The problem at this site was how to grip a surface made largely of acidic loops, beside a short helix bearing aromatic and aliphatic side chains. Carboxylates give up their water reluctantly and need polar partners in return, whereas nonpolar groups favor burial. The target was an actinomycete protein containing a bacterial transcription activator effector binding domain, and the binder was an antibody Fv. However plausible they seem, all structures and binding effects here were computed, not measured.

Target sequence: MTTSRDDASAPGAHTPVAAASGLVLVEKGLFRLSDPQAGPLRPAPDPTEDTPVTTGSGPDLALFLSALEDADVWAVLELWAGPAPEPEGPWEVRVSHVVEVTGPDVALVSGVSALGTECVLPVPAGAYTLEARCRGRAAAREAFHTWLAAEDDDADSEPPTGLEHWHLRLHTAGPGPHPEIGEPPTR

Starting Fv: VH: QVQLVESGGGSVQPGRSLRLSCEASGFTFSSSSMHWVRQPPGKGLEWVSSISKSGSSTAYADSVKGRFTISRDNARNSLYLQMNSLRLEDTAFYYCAKIDTRLKELTDDDHYWGQGTLVTVSS VL: QSVLTQPPSASGTPGQRVTISCSGSSSDFRHHYIYWYQQLPGTAPKLLIYRNDDRLSGVPDRFSGSRSGTSASLAISGLRSEDEADYYCAALNTRTKRLNVFGTGTKVTVL

Co-folded model of the target and the binder:
């Protein structure tokens, strides 16, 4: 993306400082936001269906549980310094967490094996609010069940991928304590 | 109880043919993909061929492609391997295997190998 | 055709922990799960571990699997004489659902 953060075409029309997108390898339902220069301090807890985004400190800033164990997800990772427009929903997952980044880069990395590195983003050291949104989970599950019922006799049949979309934003956190970090899921 | 019983092994000269059979019981054969894996005596395992549950999709190791043909008869619960143009390096125990690769959780009945049949190719 | 690399042998005394490595290229591991087989002398292979670290029903918890990057390991803790066997890793392709790449095998000896 060009450096369009100074775009004045509309009031409040800000762009992210940096952005990356792509298919992210999922292994046993897991992918991670990696900060590889950070030392281990507090590992993120394993995510669950009820808590599909968890955060920690150290090389794994966040862990994400996808709807399917073997289906790659489409992800957008953005860095914001100023106000960001609310992305249009509806979202099946919608949470916010404060994370501390060592930098100078973060990336989305495949779950257990760490073999896929996608969405590499320059992120300066500092505290950020990680806003995580996900959609397409129910659709991905339905497509997988349809694929499974069609069995392996379809010569070109592969499991569906890319139907689950994650929209991740790192936003410079403001000063002061925040007793309520996340945006609770709505509807 | 899952059972897989291979037969048809034996000693043959190079260039000849053999047909292996595998008789299945204790599961719904027509709902499982099936596989042949071989092991030369005293050596490691080598995948040979796989076939989808209906028989419409097959795959072969490069070492056997064009010489071996996997097939199945779902009415008879039988898996076959036709081995043509046999070579010395085809000498091995040949295992029939049920491998459930689409299941999230497996039990003993979801992943099972027969006891094998010996094929010896020698002059 | 690719193959997964294992040490040819490993040994331990009863009660010790033995670890068997399994390594390959990025293409052998990307979109793959690692399976582990035990083959007792004169018998067919039996599955122990699937999908990197899941134990098959009935397998004792002293057998454990792990994976990082392009390397996987099988650990046997509390080694017993009945664990003397050949051990193979294998890779399942999660896209084709084919289990067609095997390791070179490791003979475990109990001293």
């Amino acid at each position: 993306m060009t450096t369009s953060r100074d775009d004045a075409s509309a009031p409040g029309a800000h762009t992210p400082v940096a952005a990356a997108s792509g298919l992210v390898l999922v292994e046993k339902g897991l992918f991670r936001l990696s900060d590889p220069q950070a030392g281990p301090l507090r590992p993120a807890p394993d995510p669950t269906e009820d808590t599909p985004v968890t955060t920690g400190s150290g090389p794994d800033l966040a862990l994400f549980l996808s709807a399917l164990e073997d289906a790659d997800v489409w992800a957008v990772l953005e860095l914001w310094a100023g106000p960001a427009p609310e992305p249009e929903g509806p979202w099946e997952v919608r949470v916010s967490h404060v994370v501390e980044v060592t930098g100078p880069d973060v990336a989305l990395v495949s779950g257990v094996s760490a073999l896929g590195t996608e969405c590499v983003l320059p992120v300066p050291a500092g505290a950020y609010t990680l806003e995580a949104r996900c959609r397409g989970r129910a659709a991905a599950r339905e497509a997988f069940h349809t694929w499974l019922a069609a069995e392996d006799d379809d010569a070109d049949s592969e499991p569906p991928t890319g139907l689950e979309h994650w929209h991740l934003r790192l936003h410079t956190a403001g000063p002061g304590p925040h007793p309520e970090i996340g945006e609770p899921p709505t509807r | 109880q899952v059972q897989l019983v291979e037969s048809g092994g034996g000693s043959v000269q190079p260039g000849r043919s053999l047909r292996l059979s595998c008789e299945a019981s204790g599961f719904t054969f027509s709902s499982s993909s099936m596989h042949w894996v071989r092991q030369p005596p005293g050596k490691g395992l080598e995948w040979v061929s796989s076939i989808s549950k209906s028989g419409s999709s097959t795959a072969y190791a490069d070492s056997v492609k064009g010489r071996f043909t996997i097939s199945r008869d779902n009415a008879r619960n039988s898996l076959y391997l036709q081995m043509n143009s046999l070579r010395l390096e085809d000498t091995a125990f040949y295992y029939c295997a049920k491998i459930d690769t689409r299941l999230k959780e497996l039990t003993d009945d979801d992943h099972y190998w027969g006891q094998g049949t010996l094929v010896t190719v020698s002059s | 055709q690719s193959v997964l690399t294992q040490p040819p042998s490993a040994s331990g005394t009863p009660g010790q922990r033995v670890t068997i490595s399994c390594s390959g290229s990025s293409s052998d591991f990307r979109h793959h799960y690692i399976y582990w087989y035990q083959q007792l002398p004169g018998t067919a292979p039996k599955l122990l571990i699937y999908r990197n670290d899941d134990r098959l029903s009935g397998v004792p918890d002293r057998f454990s699997g792990s994976r990082s990057g392009t390397s996987a390991s099988l650990a046997i803790s509390g080694l017993r004489s009945e664990d003397e066997a050949d051990y193979y890793c294998a890779a399942l392709n999660t896209r084709t659902k084919r289990l067609n790449v095997f390791g070179t095998g490791t003979k475990v000896t109990v001293l």

Numbering runs sequentially along each chain. Binder residues are marked VH or VL, and unmarked residues belong to the target.

## Step 1: VL 33 and 51

The first step combined VL Tyr33→Trp with VL Arg51→Asp. The tyrosine had packed against and hydrogen-bonded to Asp70 and Lys28, the latter through its backbone. The arginine had touched Lys28 and formed a salt bridge with Glu69.

With these mutations, predicted affinity fell, and the starting design stayed. No reliable pose emerged, but a carboxylate facing Glu69 and a bulkier ring without the hydroxyl were both plausible liabilities.

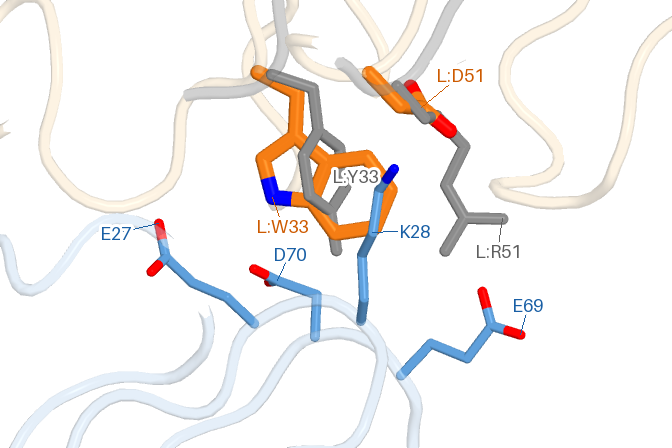
VL Tyr33→Trp and VL Arg51→Asp near Glu27, Lys28, Glu69 and Asp70, with old side chains gray, new ones orange and target residues blue. Here and below, any dashes link polar atoms that lie close in one sampled model; a bond that most other predictions lack is treated as absent in the text.

## Step 2: VL 32

VL His32→Met changed a CDR-L1 residue that had no persistent contact with the target.

The outcome was no real change in predicted binding, and the mutation was not kept. Methionine found no steady partner either, and the contacts gained and lost elsewhere apparently balanced out.

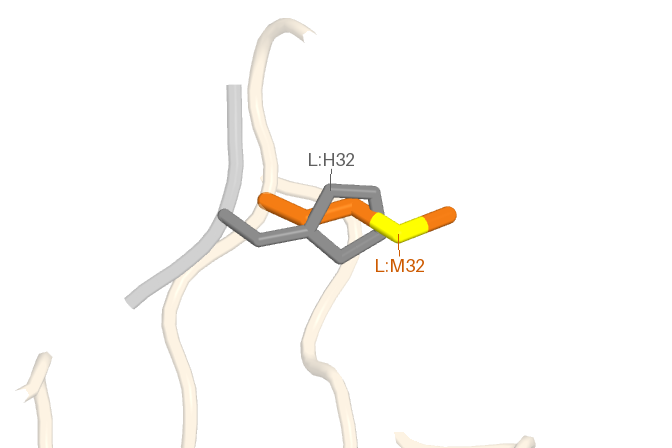
VL His32→Met, with no target residue close enough to be drawn.

## Step 3: VH 102

VH Arg102→Leu replaced a well-connected CDR-H3 residue. The arginine had lain against Trp147 and Leu148, hydrogen-bonded to their backbones and paired with Glu151.

The model indicated improved binding, making this the best design so far. Leucine retained only the packing against Leu148, while VL Arg95 picked up Pro159 and the Asp70 backbone, and VL Lys97 lost its salt bridge to Asp70. I would infer that this nonpolar face of the helix suited a compact hydrocarbon better than a charge that was costly to desolvate.

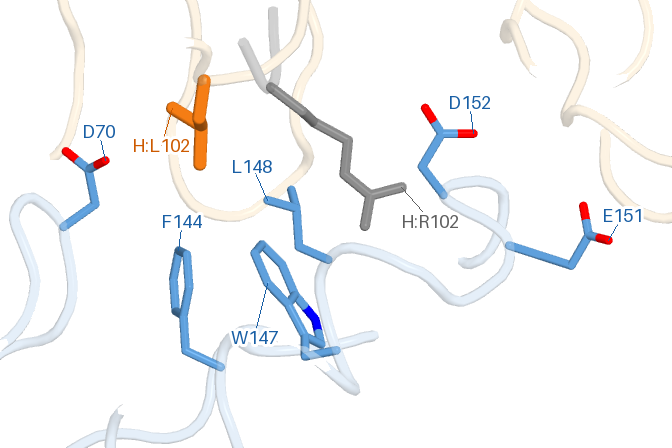
VH Arg102→Leu near Phe144, Trp147, Leu148 and Glu151.

## Step 4: VH 33 and VL 51

VH Ser33→Asn came with VL Arg51→Tyr. The serine had no steady partner. The arginine paired with Glu69 and touched Lys28, bringing two positive charges close together.

In this mutant, predicted binding was greatly diminished, and neither change was retained. There was no trustworthy pose to inspect. Tyrosine may have fitted poorly between Lys28 and Glu69, though the asparagine could also have contributed.

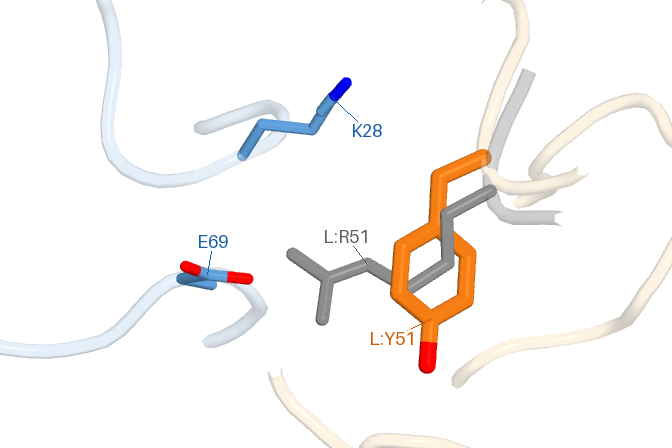
VL Arg51→Tyr beside Lys28 and Glu69.

## Step 5: VL 31 and 54

This step paired VL His31→Arg with VL Asp54→Thr. The histidine had rested on Leu25 and hydrogen-bonded to Asp72, and the aspartate had formed a salt bridge with Lys28.

With both in place, modelled affinity dropped sharply, and the pair was discarded. The complex could not be placed with confidence. Threonine could not replace the charge pairing, and arginine may have been too long for the histidine's niche.

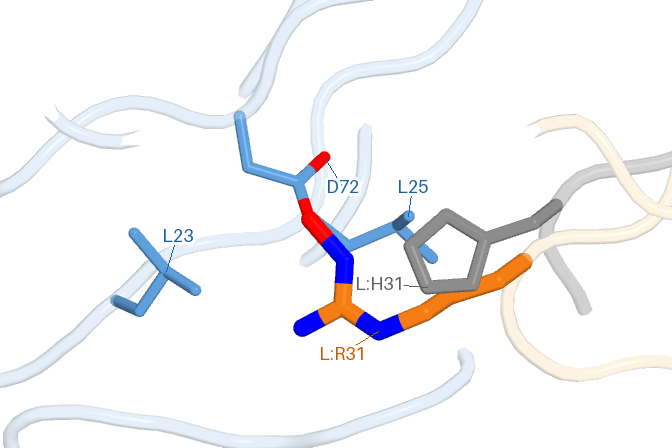
VL His31→Arg near Leu23, Leu25 and Asp72.

## Step 6: VH 56 and VL 54

VH Ser56→Lys altered a residue with no stable contact at this stage, while VL Asp54→Tyr changed the same partner of Lys28.

The result was a large predicted loss of binding, with no dependable pose, so the step 3 design stood. A lysine near the target's acidic stretch might have looked attractive, but any benefit was hidden. Removal of the VL Asp54 carboxylate, shared with the previous step, was the natural suspect.

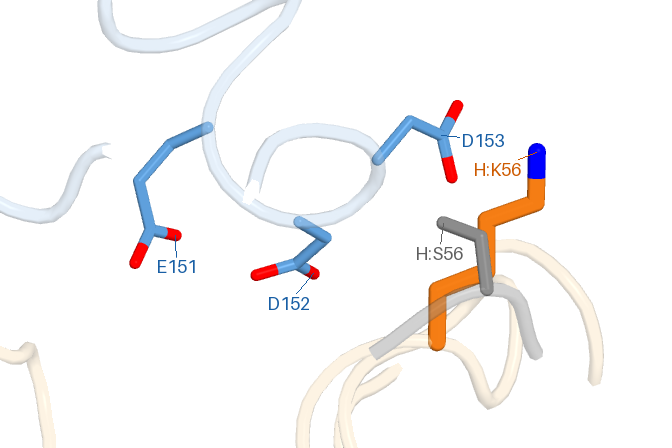
VH Ser56→Lys near Glu151, Asp152 and Asp153.

## Step 7: VH 52

VH Ser52→Asp changed a CDR-H2 serine that had sat against Asp153 and hydrogen-bonded to it.

The calculation pointed to impaired binding, and the serine stayed. The new aspartate only grazed Asp153. Exchanging a hydrogen-bond donor for a like charge probably pushed the two loops apart.

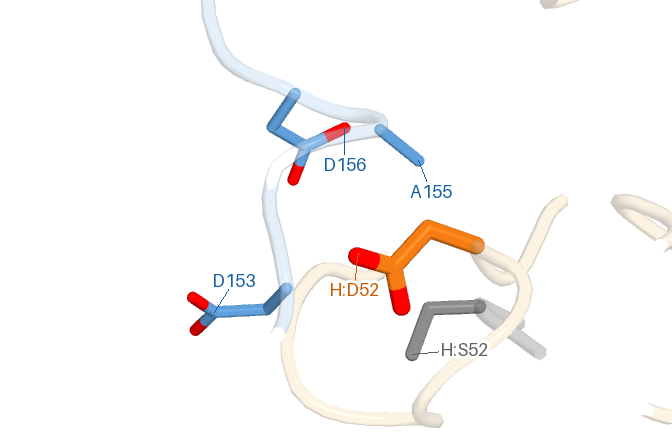
VH Ser52→Asp near Asp153, Ala155 and Asp156, with the old binder laid onto the new pose.

## Step 8: VH 53 and VL 33

VH Lys53→Arg was combined with VL Tyr33→Gln. The lysine had merely brushed the stretch from Leu148 to Glu151, whereas the tyrosine had packed and hydrogen-bonded at both Lys28 and Asp70.

Predicted binding was enhanced in this double mutant, which became the best design so far. The arginine hydrogen-bonded to the backbones of Ala149 and Ala150. Glutamine kept only the bond to Asp70, and VL Arg51 lost its hold on Lys28. A guanidinium is well suited to the free carbonyls at a helix end, which may explain the gain, although neither mutation was tested alone.

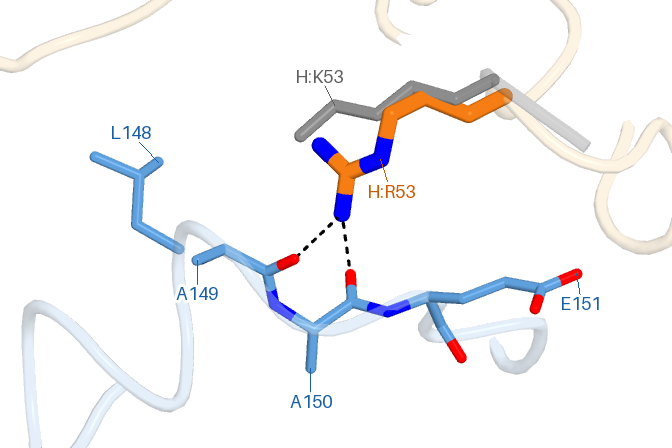
VH Lys53→Arg near Leu148, Ala149, Ala150 and Glu151.

## Step 9: VL 96 and 97

VL Thr96→Ile and VL Lys97→Met altered neighbors in CDR-L3. The threonine had no lasting contact, while the lysine lay along Trp147 and Leu148 and hydrogen-bonded to the Trp147 backbone.

With these two mutations, computed affinity declined, and both were dropped. Isoleucine packed against Asp156, but methionine scarcely reached Trp147, and VL Arg95 shifted from Pro159 to Glu158. New contacts at Ala155 apparently did not compensate. Lysine may have fitted because it offered both a hydrocarbon stem and a polar tip.

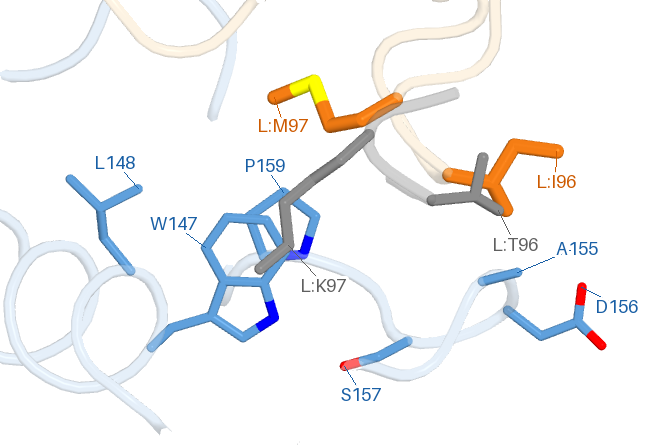
VL Thr96→Ile and VL Lys97→Met near Trp147, Leu148, Asp156 and Pro159.

## Step 10: VL 30 and 51

VL Arg30→Lys accompanied VL Arg51→His. The first arginine had packed on Leu25 and hydrogen-bonded to the Leu115 backbone, and the second now held only its salt bridge with Glu69.

The outcome was a predicted gain in binding, and this became the best design so far. Lysine kept just the Leu25 contact. Histidine nestled against Lys28 and Glu69, hydrogen-bonded to Glu69 and Asp70, and bonded to Lys28 through its own backbone. A small, largely neutral ring could plausibly serve these mixed charges better than arginine, aspartate or tyrosine, though its contribution was not isolated.

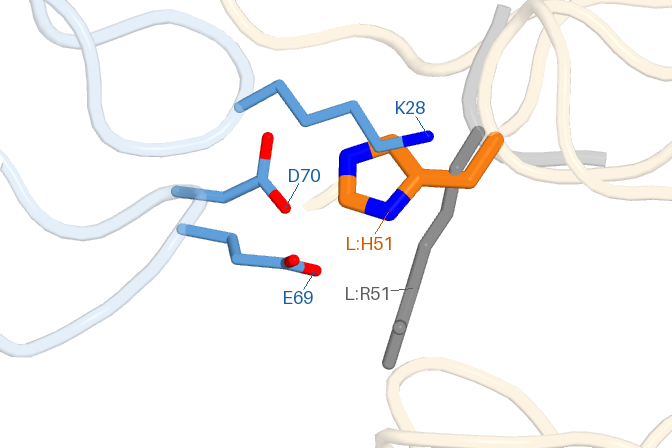
VL Arg51→His among Lys28, Glu69 and Asp70.

## Step 11: VH 53 and VL 95

VH Arg53→Tyr was made together with VL Arg95→Leu. The VH arginine had been bonding to the backbones of Leu148 and Ala150, and the VL arginine had paired with Asp72 and leaned on Pro159.

The model gave severely impaired binding and no credible pose, so both arginines stayed. Leucine could not form the salt bridge, and tyrosine was unlikely to span two carbonyls. Either loss might have been responsible.

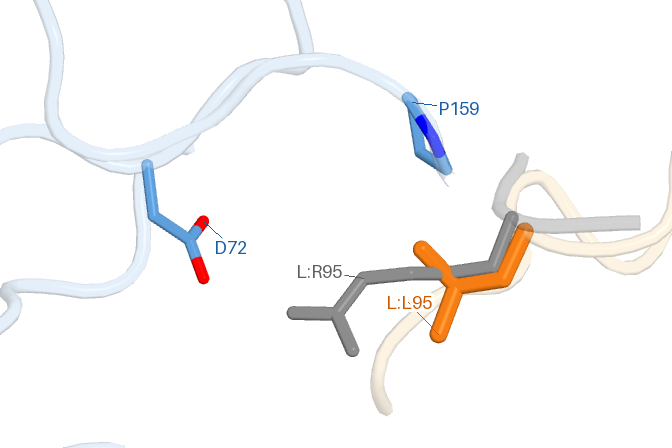
VL Arg95→Leu near Asp72 and Pro159, with the variant laid onto the earlier design's pose.

## Step 12: VH 54 and 102

VH Ser54→Pro was paired with VH Leu102→Gln. The serine had touched and hydrogen-bonded to Asp153, and the leucine by now covered both Trp147 and Leu148.

Modelled binding was much diminished in this mutant, which was set aside without a convincing pose. Proline removed the hydroxyl and may have distorted CDR-H2, while glutamine presumably returned a polar group to the hydrophobic patch.

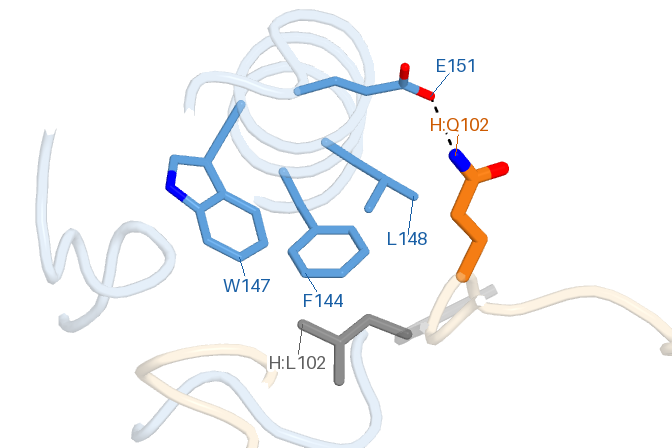
VH Leu102→Gln near Phe144, Trp147, Leu148 and Glu151.

## Step 13: VL 54 and 94

VL Asp54→Arg reversed the charge of a salt-bridge partner of Lys28, and VL Thr94→Ser trimmed a side chain that packed against Asp70.

With these changes, expected affinity fell steeply, and neither was carried forward. The pose was again uncertain. Repulsion from Lys28 seemed a likelier cause than a missing methyl group, in keeping with the earlier replacements of VL Asp54.

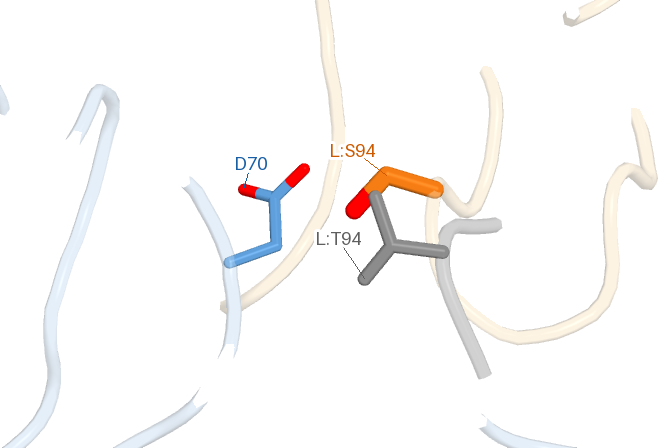
VL Thr94→Ser beside Asp70.

## Step 14: VH 54

VH Ser54→His changed, on its own, the serine that packed against and hydrogen-bonded to Asp153.

The result was a loss of predicted binding, and the serine was retained. Histidine left Asp153 for Glu151, packing against it and bonding through its own backbone. Across the interface, VL His51 lost its hydrogen bonds to Glu69 and Asp70, suggesting that the larger residue had shifted the whole Fv.

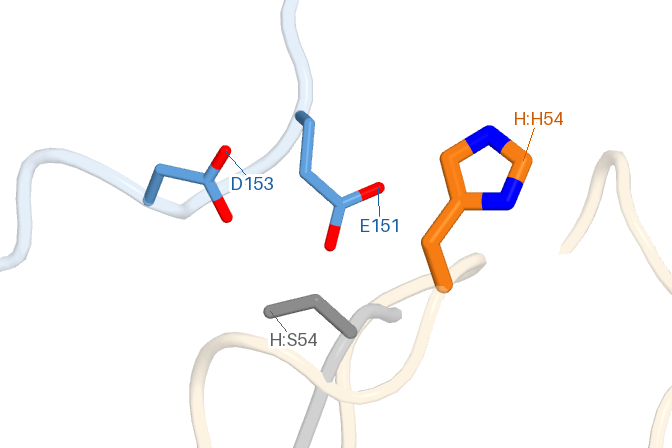
VH Ser54→His near Glu151 and Asp153.

## What the target wanted

The best design overall came from step 10 and carried VH Lys53→Arg, VH Arg102→Leu, VL Arg30→Lys, VL Tyr33→Gln and VL Arg51→His. It was predicted to bind far better than the start, with moderate confidence in the modelled interface.

Final Fv: VH: QVQLVESGGGSVQPGRSLRLSCEASGFTFSSSSMHWVRQPPGKGLEWVSSISRSGSSTAYADSVKGRFTISRDNARNSLYLQMNSLRLEDTAFYYCAKIDTLLKELTDDDHYWGQGTLVTVSS VL: QSVLTQPPSASGTPGQRVTISCSGSSSDFKHHQIYWYQQLPGTAPKLLIYHNDDRLSGVPDRFSGSRSGTSASLAISGLRSEDEADYYCAALNTRTKRLNVFGTGTKVTVL

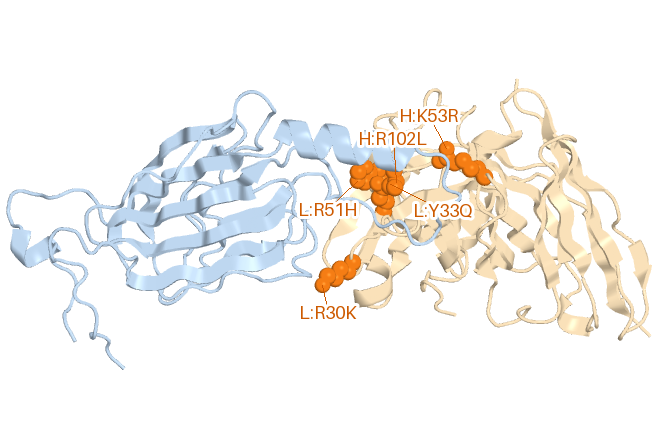
The final complex, with the target pale blue, the binder pale orange and side chains that differ from the start as orange spheres.

On the helix, the predictions favored leucine at VH 102 against Trp147 and Leu148, lysine at VL 97 alongside, and arginine at VH 53 for the backbone carbonyls. Near Asp153 they favored small hydroxyl side chains at VH 52 and 54, with VH Ser56 also bonding there in the final model.

Around Glu69, Asp70 and Asp72, the favored design offered hydrogen-bond donors at VL His31, Gln33 and His51, plus a salt bridge from VL Arg95. VL Asp53 and Asp54 held Lys28, and VL Arg67 met Glu27. All three replacements of VL Asp54 accompanied large predicted losses, though always with a second mutation.

The predictions thus favored matching charge locally over adding it broadly. They argued against carboxylates facing the acidic loops, polar groups at VH 102, bulk at VH 54 and loss of the negative charge opposite Lys28.